Nanobody mutations against a DUF5329 family protein

Target, a DUF5329 family protein from Desulfogranum marinum: MHYAIAALVVCQTVLFSHVCRADEQEIQYLLTTLSTSECTFSRNGKQYQAAEAFSHLQKKYSHVKKRIHTTEDFIEKVATKSSLSGKKYEVNCTETTRPAGKWLYEILSDYRKKGQ

Starting nanobody: QVQLQESGGGLVQAGGSLRLSCAASGSNSRIPKTGWYRQAPGKQRELLASITYFGSTKYADSVKDRFTISRDNAKNTVYLQINSLKPEDTAVYYCNSLVITPLGTPENYWGQGTQVTVSS

In silico complex, binder last:
């Protein structure tokens, strides 16, 4: 039970006081990667630069943060579609357009693979 | 934490070329953005080029015709190819990487620098 105590106790202490912090690191990595991407973002038919999209998603996230328990919650509830219109957000990088939610899941998958 | 190590500097004749490397290591080497900077004696540190997670690049006007930034994800390394070197390119070259700490805070991390000296 107390084996891996240095790592597990740090994880348990961090986990009990930082359950949101482990996911918060992932969420902030996704947001920062988005903000530095040099891609444009489509929301409700309008195009936005990465910094504007970052500001919007940060604001949206702050409003619903109590309901966000995992990084997947963030992607699905904050970063996938407009709450009002239901339209999916899109990301436009170079010459490709993709759903923002799928794009973020791919970044998250890469993040988690490198962390193993 | 993330550690950055620059290499590839040295003494080179005017008109020559060097390839600088910024190798990232550590338990968390997931880096959204890396930039190359230089600082000549008595001058402020200046941004030369940056590259993002997705490979998007930006360049300072002063070097965009001569410098090329690139990355090798398998080696976790960012390169700066510096061509047609001039004596005024003499400086210490630094890389800087944006890192998200375990607390979720974005922070900039610097390497120790590599000297480039261009002789006429």
């Amino acid at each position: 039970m107390h084996y891996a105590i240095a790592a597990l106790v740090v994880c348990q202490t961090v986990l009990f006081s930082h359950v949101c912090r482990a996911d918060e690191q992932e969420i902030q990595y996704l947001l920062t990667t988005l903000s530095t991407s040099e891609c444009t973002f489509s929301r409700n038919g309008k195009q936005y630069q990465a910094a504007e999209a970052f500001s919007h998603l940060q604001k949206k996230y702050s409003h619903v943060k109590k309901r966000i328990h995992t990084t997947e919650d963030f992607i699905e509830k904050v970063a996938t579609k407009s709450s009002l219109s239901g339209k999916k957000y899109e990301v436009n990088c170079t010459e490709t357009t993709r759903p923002a939610g799928k794009w973020l899941y791919e970044i998250l998958s890469d993040y988690r693979k490198k962390g193993q | 934490q993330v550690q950055l190590q620059e290499s590839g500097g040295g003494l080179v004749q005017a008109g020559g070329s060097l390839r600088l490397s910024c190798a990232a290591s550590g338990s968390n080497s997931r880096i959204p953005k890396t930039g190359w900077y230089r600082q000549a004696p008595g001058k402020q540190r200046e941004l030369l080029a940056s590259i993002t997670y997705f490979g998007s690049t930006k360049y300072a006007d002063s070097v965009k015709d001569r410098f090329t930034i690139s990355r090798d994800n398998a080696k976790n390394t960012v390169y700066l190819q510096i061509n047609s070197l001039k004596p005024e390119d003499t400086a210490v070259y630094y890389c800087n990487s944006l890192v998200i700490t375990p607390l979720g805070t974005p922070e900039n991390y610097w390497g120790q620098g590599t000297q480039v000296t261009v002789s006429s």

The site is mostly helical, taking in target Gln25 to Ser37 and Trp103 to Lys114, with target Glu38 on an adjoining loop. The nanobody approaches it with all three binding loops, CDR1, CDR2 and CDR3. Numbering runs sequentially along each chain, without an antibody scheme.

All complexes here are computer models, so every contact and binding outcome is a prediction. Mutations are always in the nanobody, and each mutant is compared with the parent sequence, meaning the best design up to that point.

Mutant 1. Serine in place of Asn28, methionine in place of Arg30, asparagine in place of Lys58 and aspartate in place of Pro102 are together predicted to be harmful. In the parent, Arg30 hydrogen-bonds to the backbone of target Tyr111, and Lys58 forms a salt bridge with target Glu38. Removing these polar links may matter, but the mutant cannot be placed reliably.

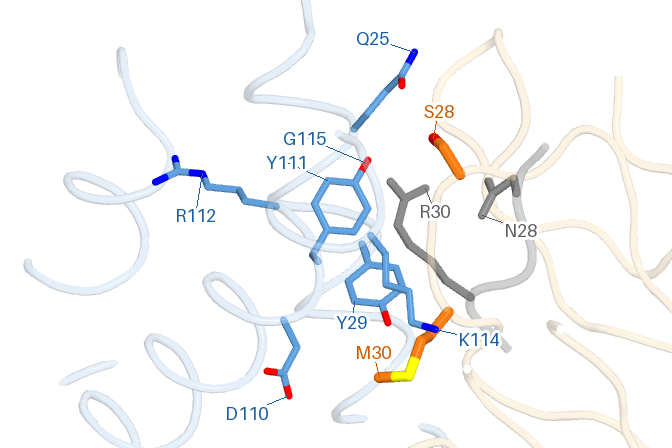
Methionine in place of Arg30 and serine in place of Asn28 near target Gln25, Tyr29, Tyr111 and Lys114, with old side chains gray, new ones orange and target residues blue. Each close-up shows one of several predicted models, with close polar atoms joined by dashes; the description keeps to bonds found in a majority of the models.

Mutant 2. With isoleucine in place of Phe54, threonine in place of Ser56 and phenylalanine in place of Leu98, predicted affinity is much lower. The parent's Phe54, in CDR2, rests against target Thr33, Ser37, Trp103 and Ile107. Isoleucine may fill that space poorly, though the binding mode is uncertain and the other mutations could contribute.

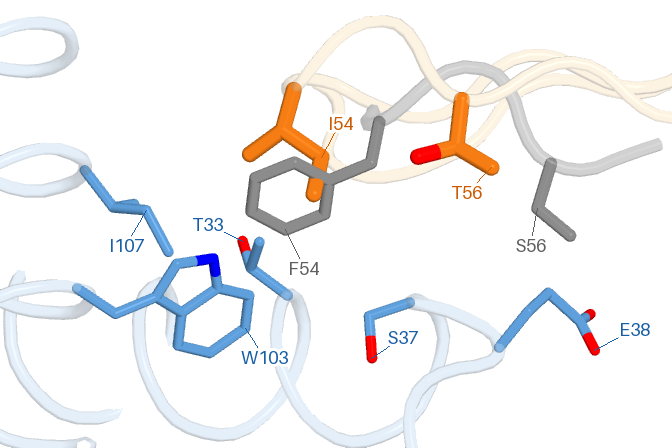
Isoleucine in place of Phe54 and threonine in place of Ser56, with target Thr33, Glu38 and Trp103.

Mutant 3. Leucine in place of Pro102 is disfavored by the calculation. This CDR3 proline only grazes target Arg21 and Gln25, yet the mutant has no dependable pose. Proline restricts the backbone, so its role may be to shape the loop.

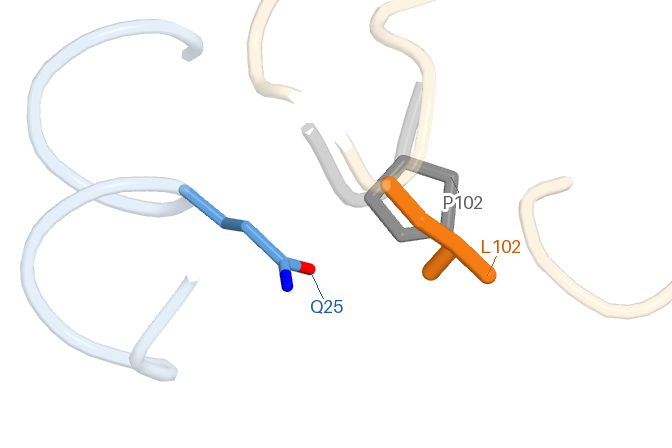
Leucine in place of Pro102, beside target Gln25.

Mutant 4. Aspartate in place of Arg30, asparagine in place of Lys33 and leucine in place of Pro102 are expected to reduce affinity sharply. Two positive CDR1 residues go: Arg30, which lies against target Tyr29, Tyr111 and Lys114, and Lys33, which touches target Thr36. No clear complex emerges, and their loss may compound the cost already seen for Leu102.

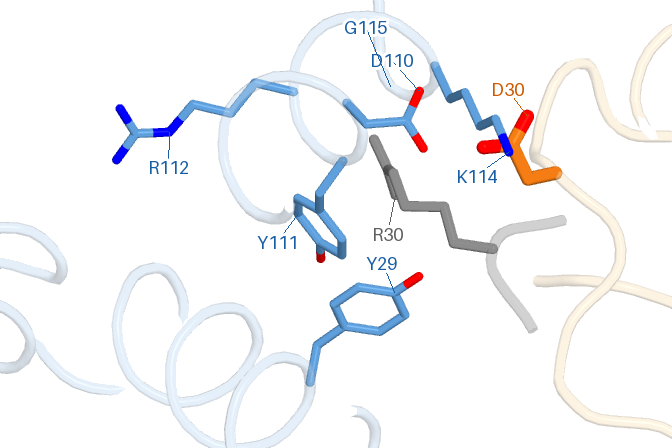
Aspartate in place of Arg30, overlaid on the parent's pose near target Tyr29, Asp110 and Lys114.

Mutant 5. The combination of arginine in place of Lys58, phenylalanine in place of Leu98 and tyrosine in place of Leu103 is predicted to bind far more weakly. Arginine keeps the charge that pairs with target Glu38, while rings replace leucines touching target Thr32 and Arg21. Crowding is possible, but the model is too uncertain to show it.

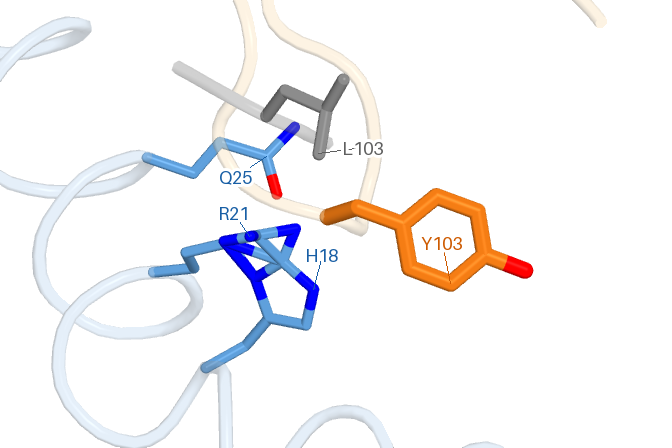
Tyrosine in place of Leu103, overlaid on the parent's pose near target His18, Arg21 and Gln25.

Mutant 6. Leucine in place of Pro32, phenylalanine in place of Tyr53, asparagine in place of Thr101 and alanine in place of Gly104 are strongly disfavored by the calculation. Phenylalanine lacks the hydroxyl that links Tyr53 to target Asp110. Pro32's contacts with target Tyr29 and Thr32 are also at stake, but with no settled pose the cause stays open.

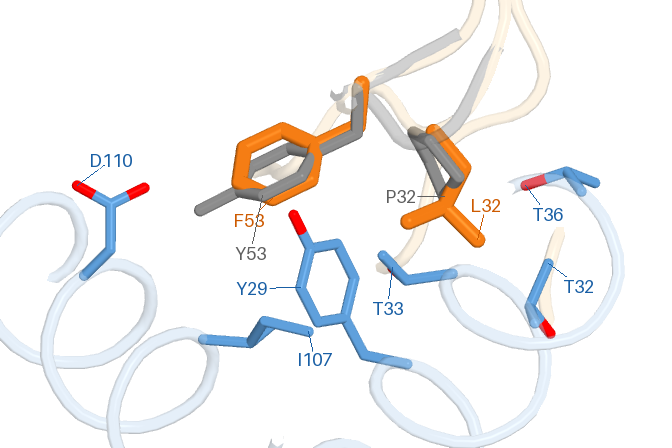
Phenylalanine in place of Tyr53 and leucine in place of Pro32, overlaid on the parent's pose near target Tyr29, Thr32 and Asp110.

Mutant 7. Isoleucine in place of Gly104 lowers predicted affinity. The glycine just brushes target Gln25 and Gln28, and the mutant's placement is unreliable. CDR3, as it sits in this parent, may not accommodate the larger side chain.

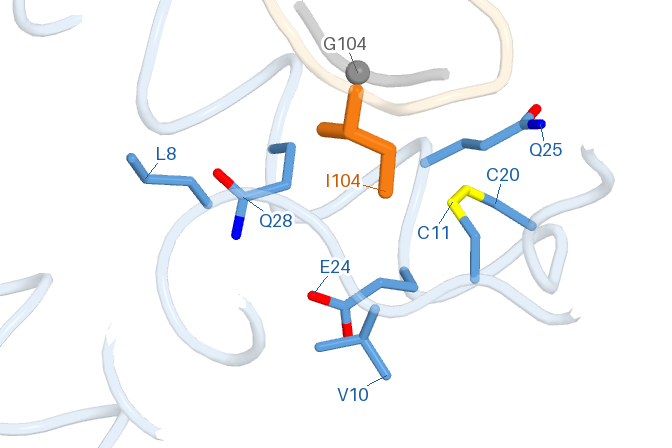
Isoleucine in place of Gly104, with target Glu24, Gln25 and Gln28.

Mutant 8. Arginine in place of Phe54 is predicted to be very harmful. No convincing complex forms. The mutation swaps a ring lying against target Trp103 and Ile107 for a charged group, which suggests that this patch needs a nonpolar partner.

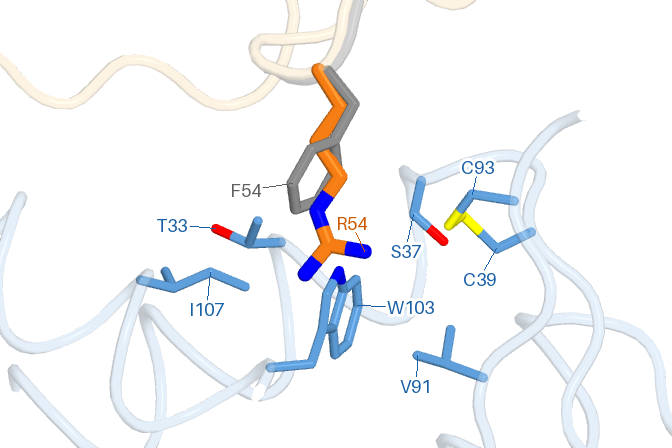
Arginine in place of Phe54, overlaid on the parent's pose near target Thr33, Trp103 and Ile107.

Mutant 9. With isoleucine in place of Pro106, predicted affinity is higher. The CDR3 proline has no lasting target contact, whereas isoleucine meets target Thr32, whose methyl group suits a nonpolar neighbor. The nanobody also shifts. Arg30 leaves target Tyr111, trades packing for a hydrogen bond at target Tyr29 and forms a salt bridge with target Asp110, while Lys33 pairs with target Glu38. The benefit may come from this whole rearrangement. This mutant becomes the parent sequence.

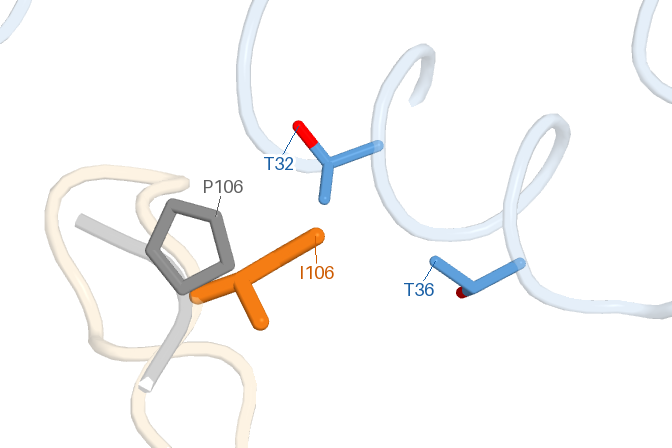
Isoleucine in place of Pro106 near target Thr32 and Thr36, with the old nanobody overlaid on the new pose.

Mutant 10. Phenylalanine in place of Ser29, valine in place of Gly104 and proline in place of Ile106 are expected to reduce affinity greatly. In the parent, both Ile106 and the Gly104 backbone engage target Thr32, while Ser29 makes no regular contact. The pose becomes uncertain, plausibly in part because the previous gain is undone.

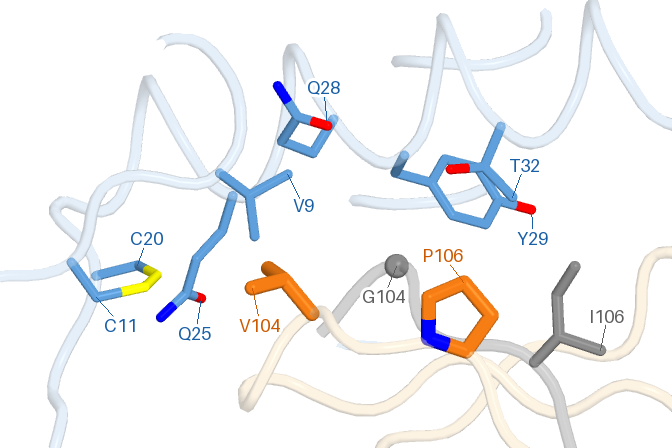
Valine in place of Gly104 and proline in place of Ile106, with target Gln28, Tyr29 and Thr32.

Mutant 11. Phenylalanine in place of Arg30, phenylalanine in place of Pro32 and valine in place of Gly104 yield a design predicted to bind much more tightly. Where Gly104 offers a backbone hydrogen bond, valine lies against target Gln28, Tyr29 and Thr32. Phe32 keeps the contact with target Thr36, while Phe30 gives up arginine's polar bonds and touches the target only lightly. The backbones of Phe54 and Pro102 gain hydrogen bonds to target Thr94 and Gln25, respectively. Broader nonpolar coverage of the helix may explain the gain, and all three mutations are carried forward.

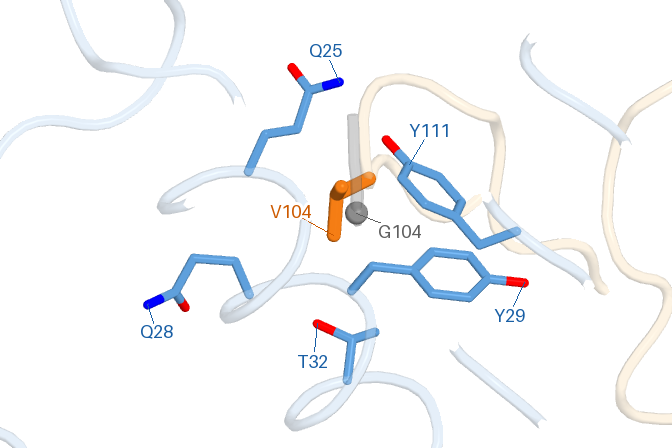
Valine in place of Gly104, with target Gln28, Tyr29 and Thr32.

Mutant 12. Glycine in place of Leu103 makes predicted affinity much lower. Leucine's contact with target Ala6 disappears, leaving a faint touch on target Gln25. Phe54 loses its bond to target Thr94, and Ser56 switches its hydrogen bond to the backbone of target Glu38. Glycine may also make CDR3 too flexible.

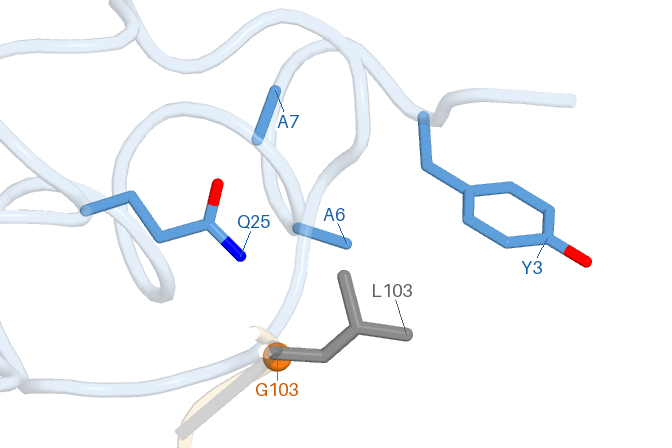
Glycine in place of Leu103, with target Tyr3, Ala6 and Gln25.

Mutant 13. Valine in place of Ile31, glycine in place of Leu98, threonine in place of Leu103 and threonine in place of Asn108 are jointly predicted to be helpful. Positions 31, 98 and 108 make no persistent target contact before or after, but Asn28 gains a hydrogen bond to the backbone of target Lys114. As with Gly103, the links to target Ala6 and Thr94 vanish, so neither seems essential. The contacts explain little of the gain. This is the new parent sequence.

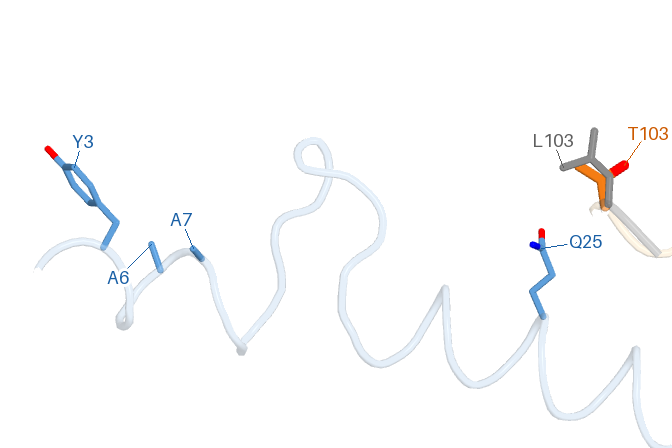
Threonine in place of Leu103, with target Tyr3, Ala6 and Gln25.

Mutant 14. Serine in place of Thr52, phenylalanine in place of Tyr53, phenylalanine in place of Ile100 and glutamate in place of Thr103 are heavily disfavored by the calculation. The parent's Thr52 hydrogen-bonds to the backbone of target Ser37, and Ile100 nestles against target Tyr29, Thr32 and Thr33. Either fit could be disturbed, but no trustworthy pose is available to check.

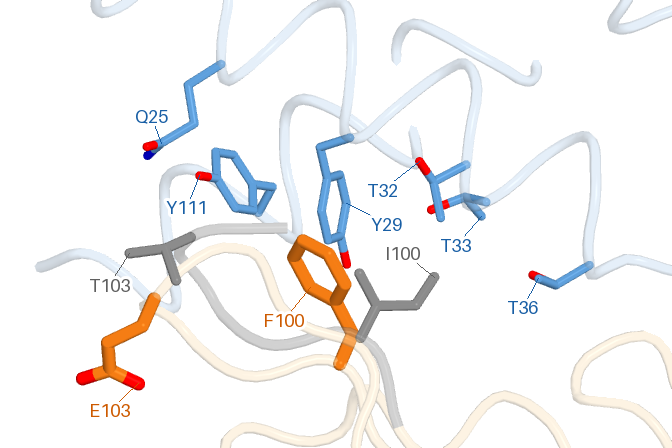
Phenylalanine in place of Ile100 and glutamate in place of Thr103, overlaid on the parent's pose near target Gln25, Tyr29 and Thr32.

Mutant 15. Proline in place of Phe32 is expected to reduce affinity severely. This single reversal leaves the binding mode unresolved, showing that the parent depends on Phe32. Proline also touches target Thr36 in an earlier design, so the difference may lie in the ring's larger surface or in CDR1's shape.

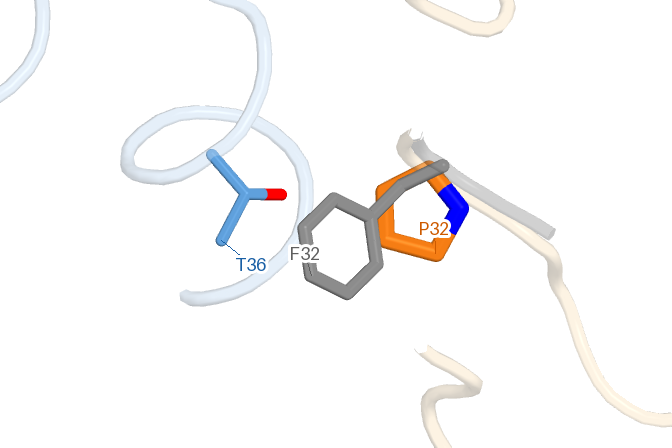
Proline in place of Phe32, beside target Thr36.

Mutant 16. With glutamate in place of Lys33, the nanobody is predicted to bind far more weakly. Lys33 forms a salt bridge with target Glu38, and the mutant has no well-defined pose. Reversing the charge probably turns attraction into repulsion.

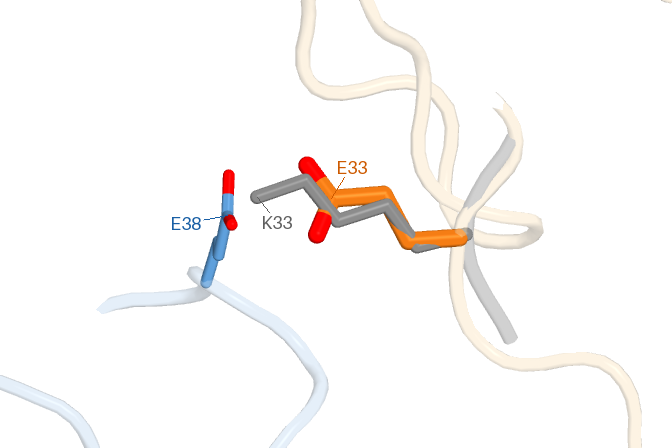
Glutamate in place of Lys33, overlaid on the parent's pose beside target Glu38.

Mutant 17. Serine in place of Gly55, phenylalanine in place of Ile100 and methionine in place of Thr103 are predicted to be very harmful. Gly55 and Thr103 only skim target Thr94 and Gln25, whereas Ile100 sits squarely on the helix. The complex is again uncertain. Phe100, shared with mutant 14, may be too bulky, but it is never tested alone.

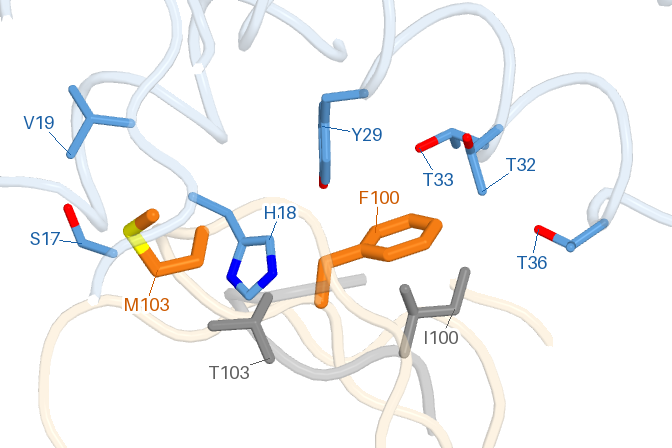
Phenylalanine in place of Ile100 and methionine in place of Thr103, with target Tyr29, Thr32 and Thr33.

Mutant 13 is the best design overall, with a confidently modeled interface and predicted affinity far above that of the starting nanobody.

Final sequence: QVQLQESGGGLVQAGGSLRLSCAASGSNSFVFKTGWYRQAPGKQRELLASITYFGSTKYADSVKDRFTISRDNAKNTVYLQINSLKPEDTAVYYCNSGVITPTVTIETYWGQGTQVTVSS

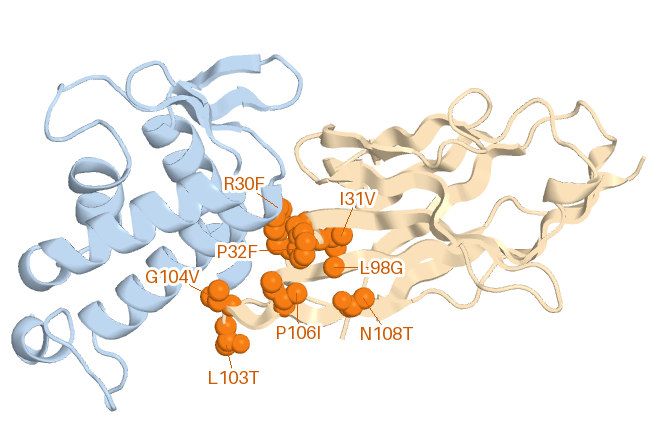
The whole final complex, with the target pale blue, the nanobody pale orange and side chains that differ from the start as orange spheres.

The predictions favor nonpolar coverage of the target helix from Gln25 to Thr36. The nanobody's branched Ile100, Val104 and Ile106 converge on target Thr32, while its aromatic Phe30 and Phe32 meet target Thr33 and Thr36. Ile106 and Phe32 have support from single mutations, whereas Val104 appears helpful only in a combination that follows the shift in pose. Nanobody Phe54 supplies a ring for the patch around target Cys39, Cys93, Trp103 and Ile107.

Around this core, the models favor a positive Lys33 and the small hydroxyl residues Thr52 and Ser56 beside target Glu38. Nanobody Pro102 adds backbone hydrogen bonds to target Gln25 and Tyr111, and Asn28 bonds to the backbone of target Lys114.

The calculations argue against a negative charge at nanobody position 33, arginine at 54, glycine at 103 and a return to proline at 32 or 106. Less firmly, they also disfavor replacing Pro102 or putting a ring at position 100.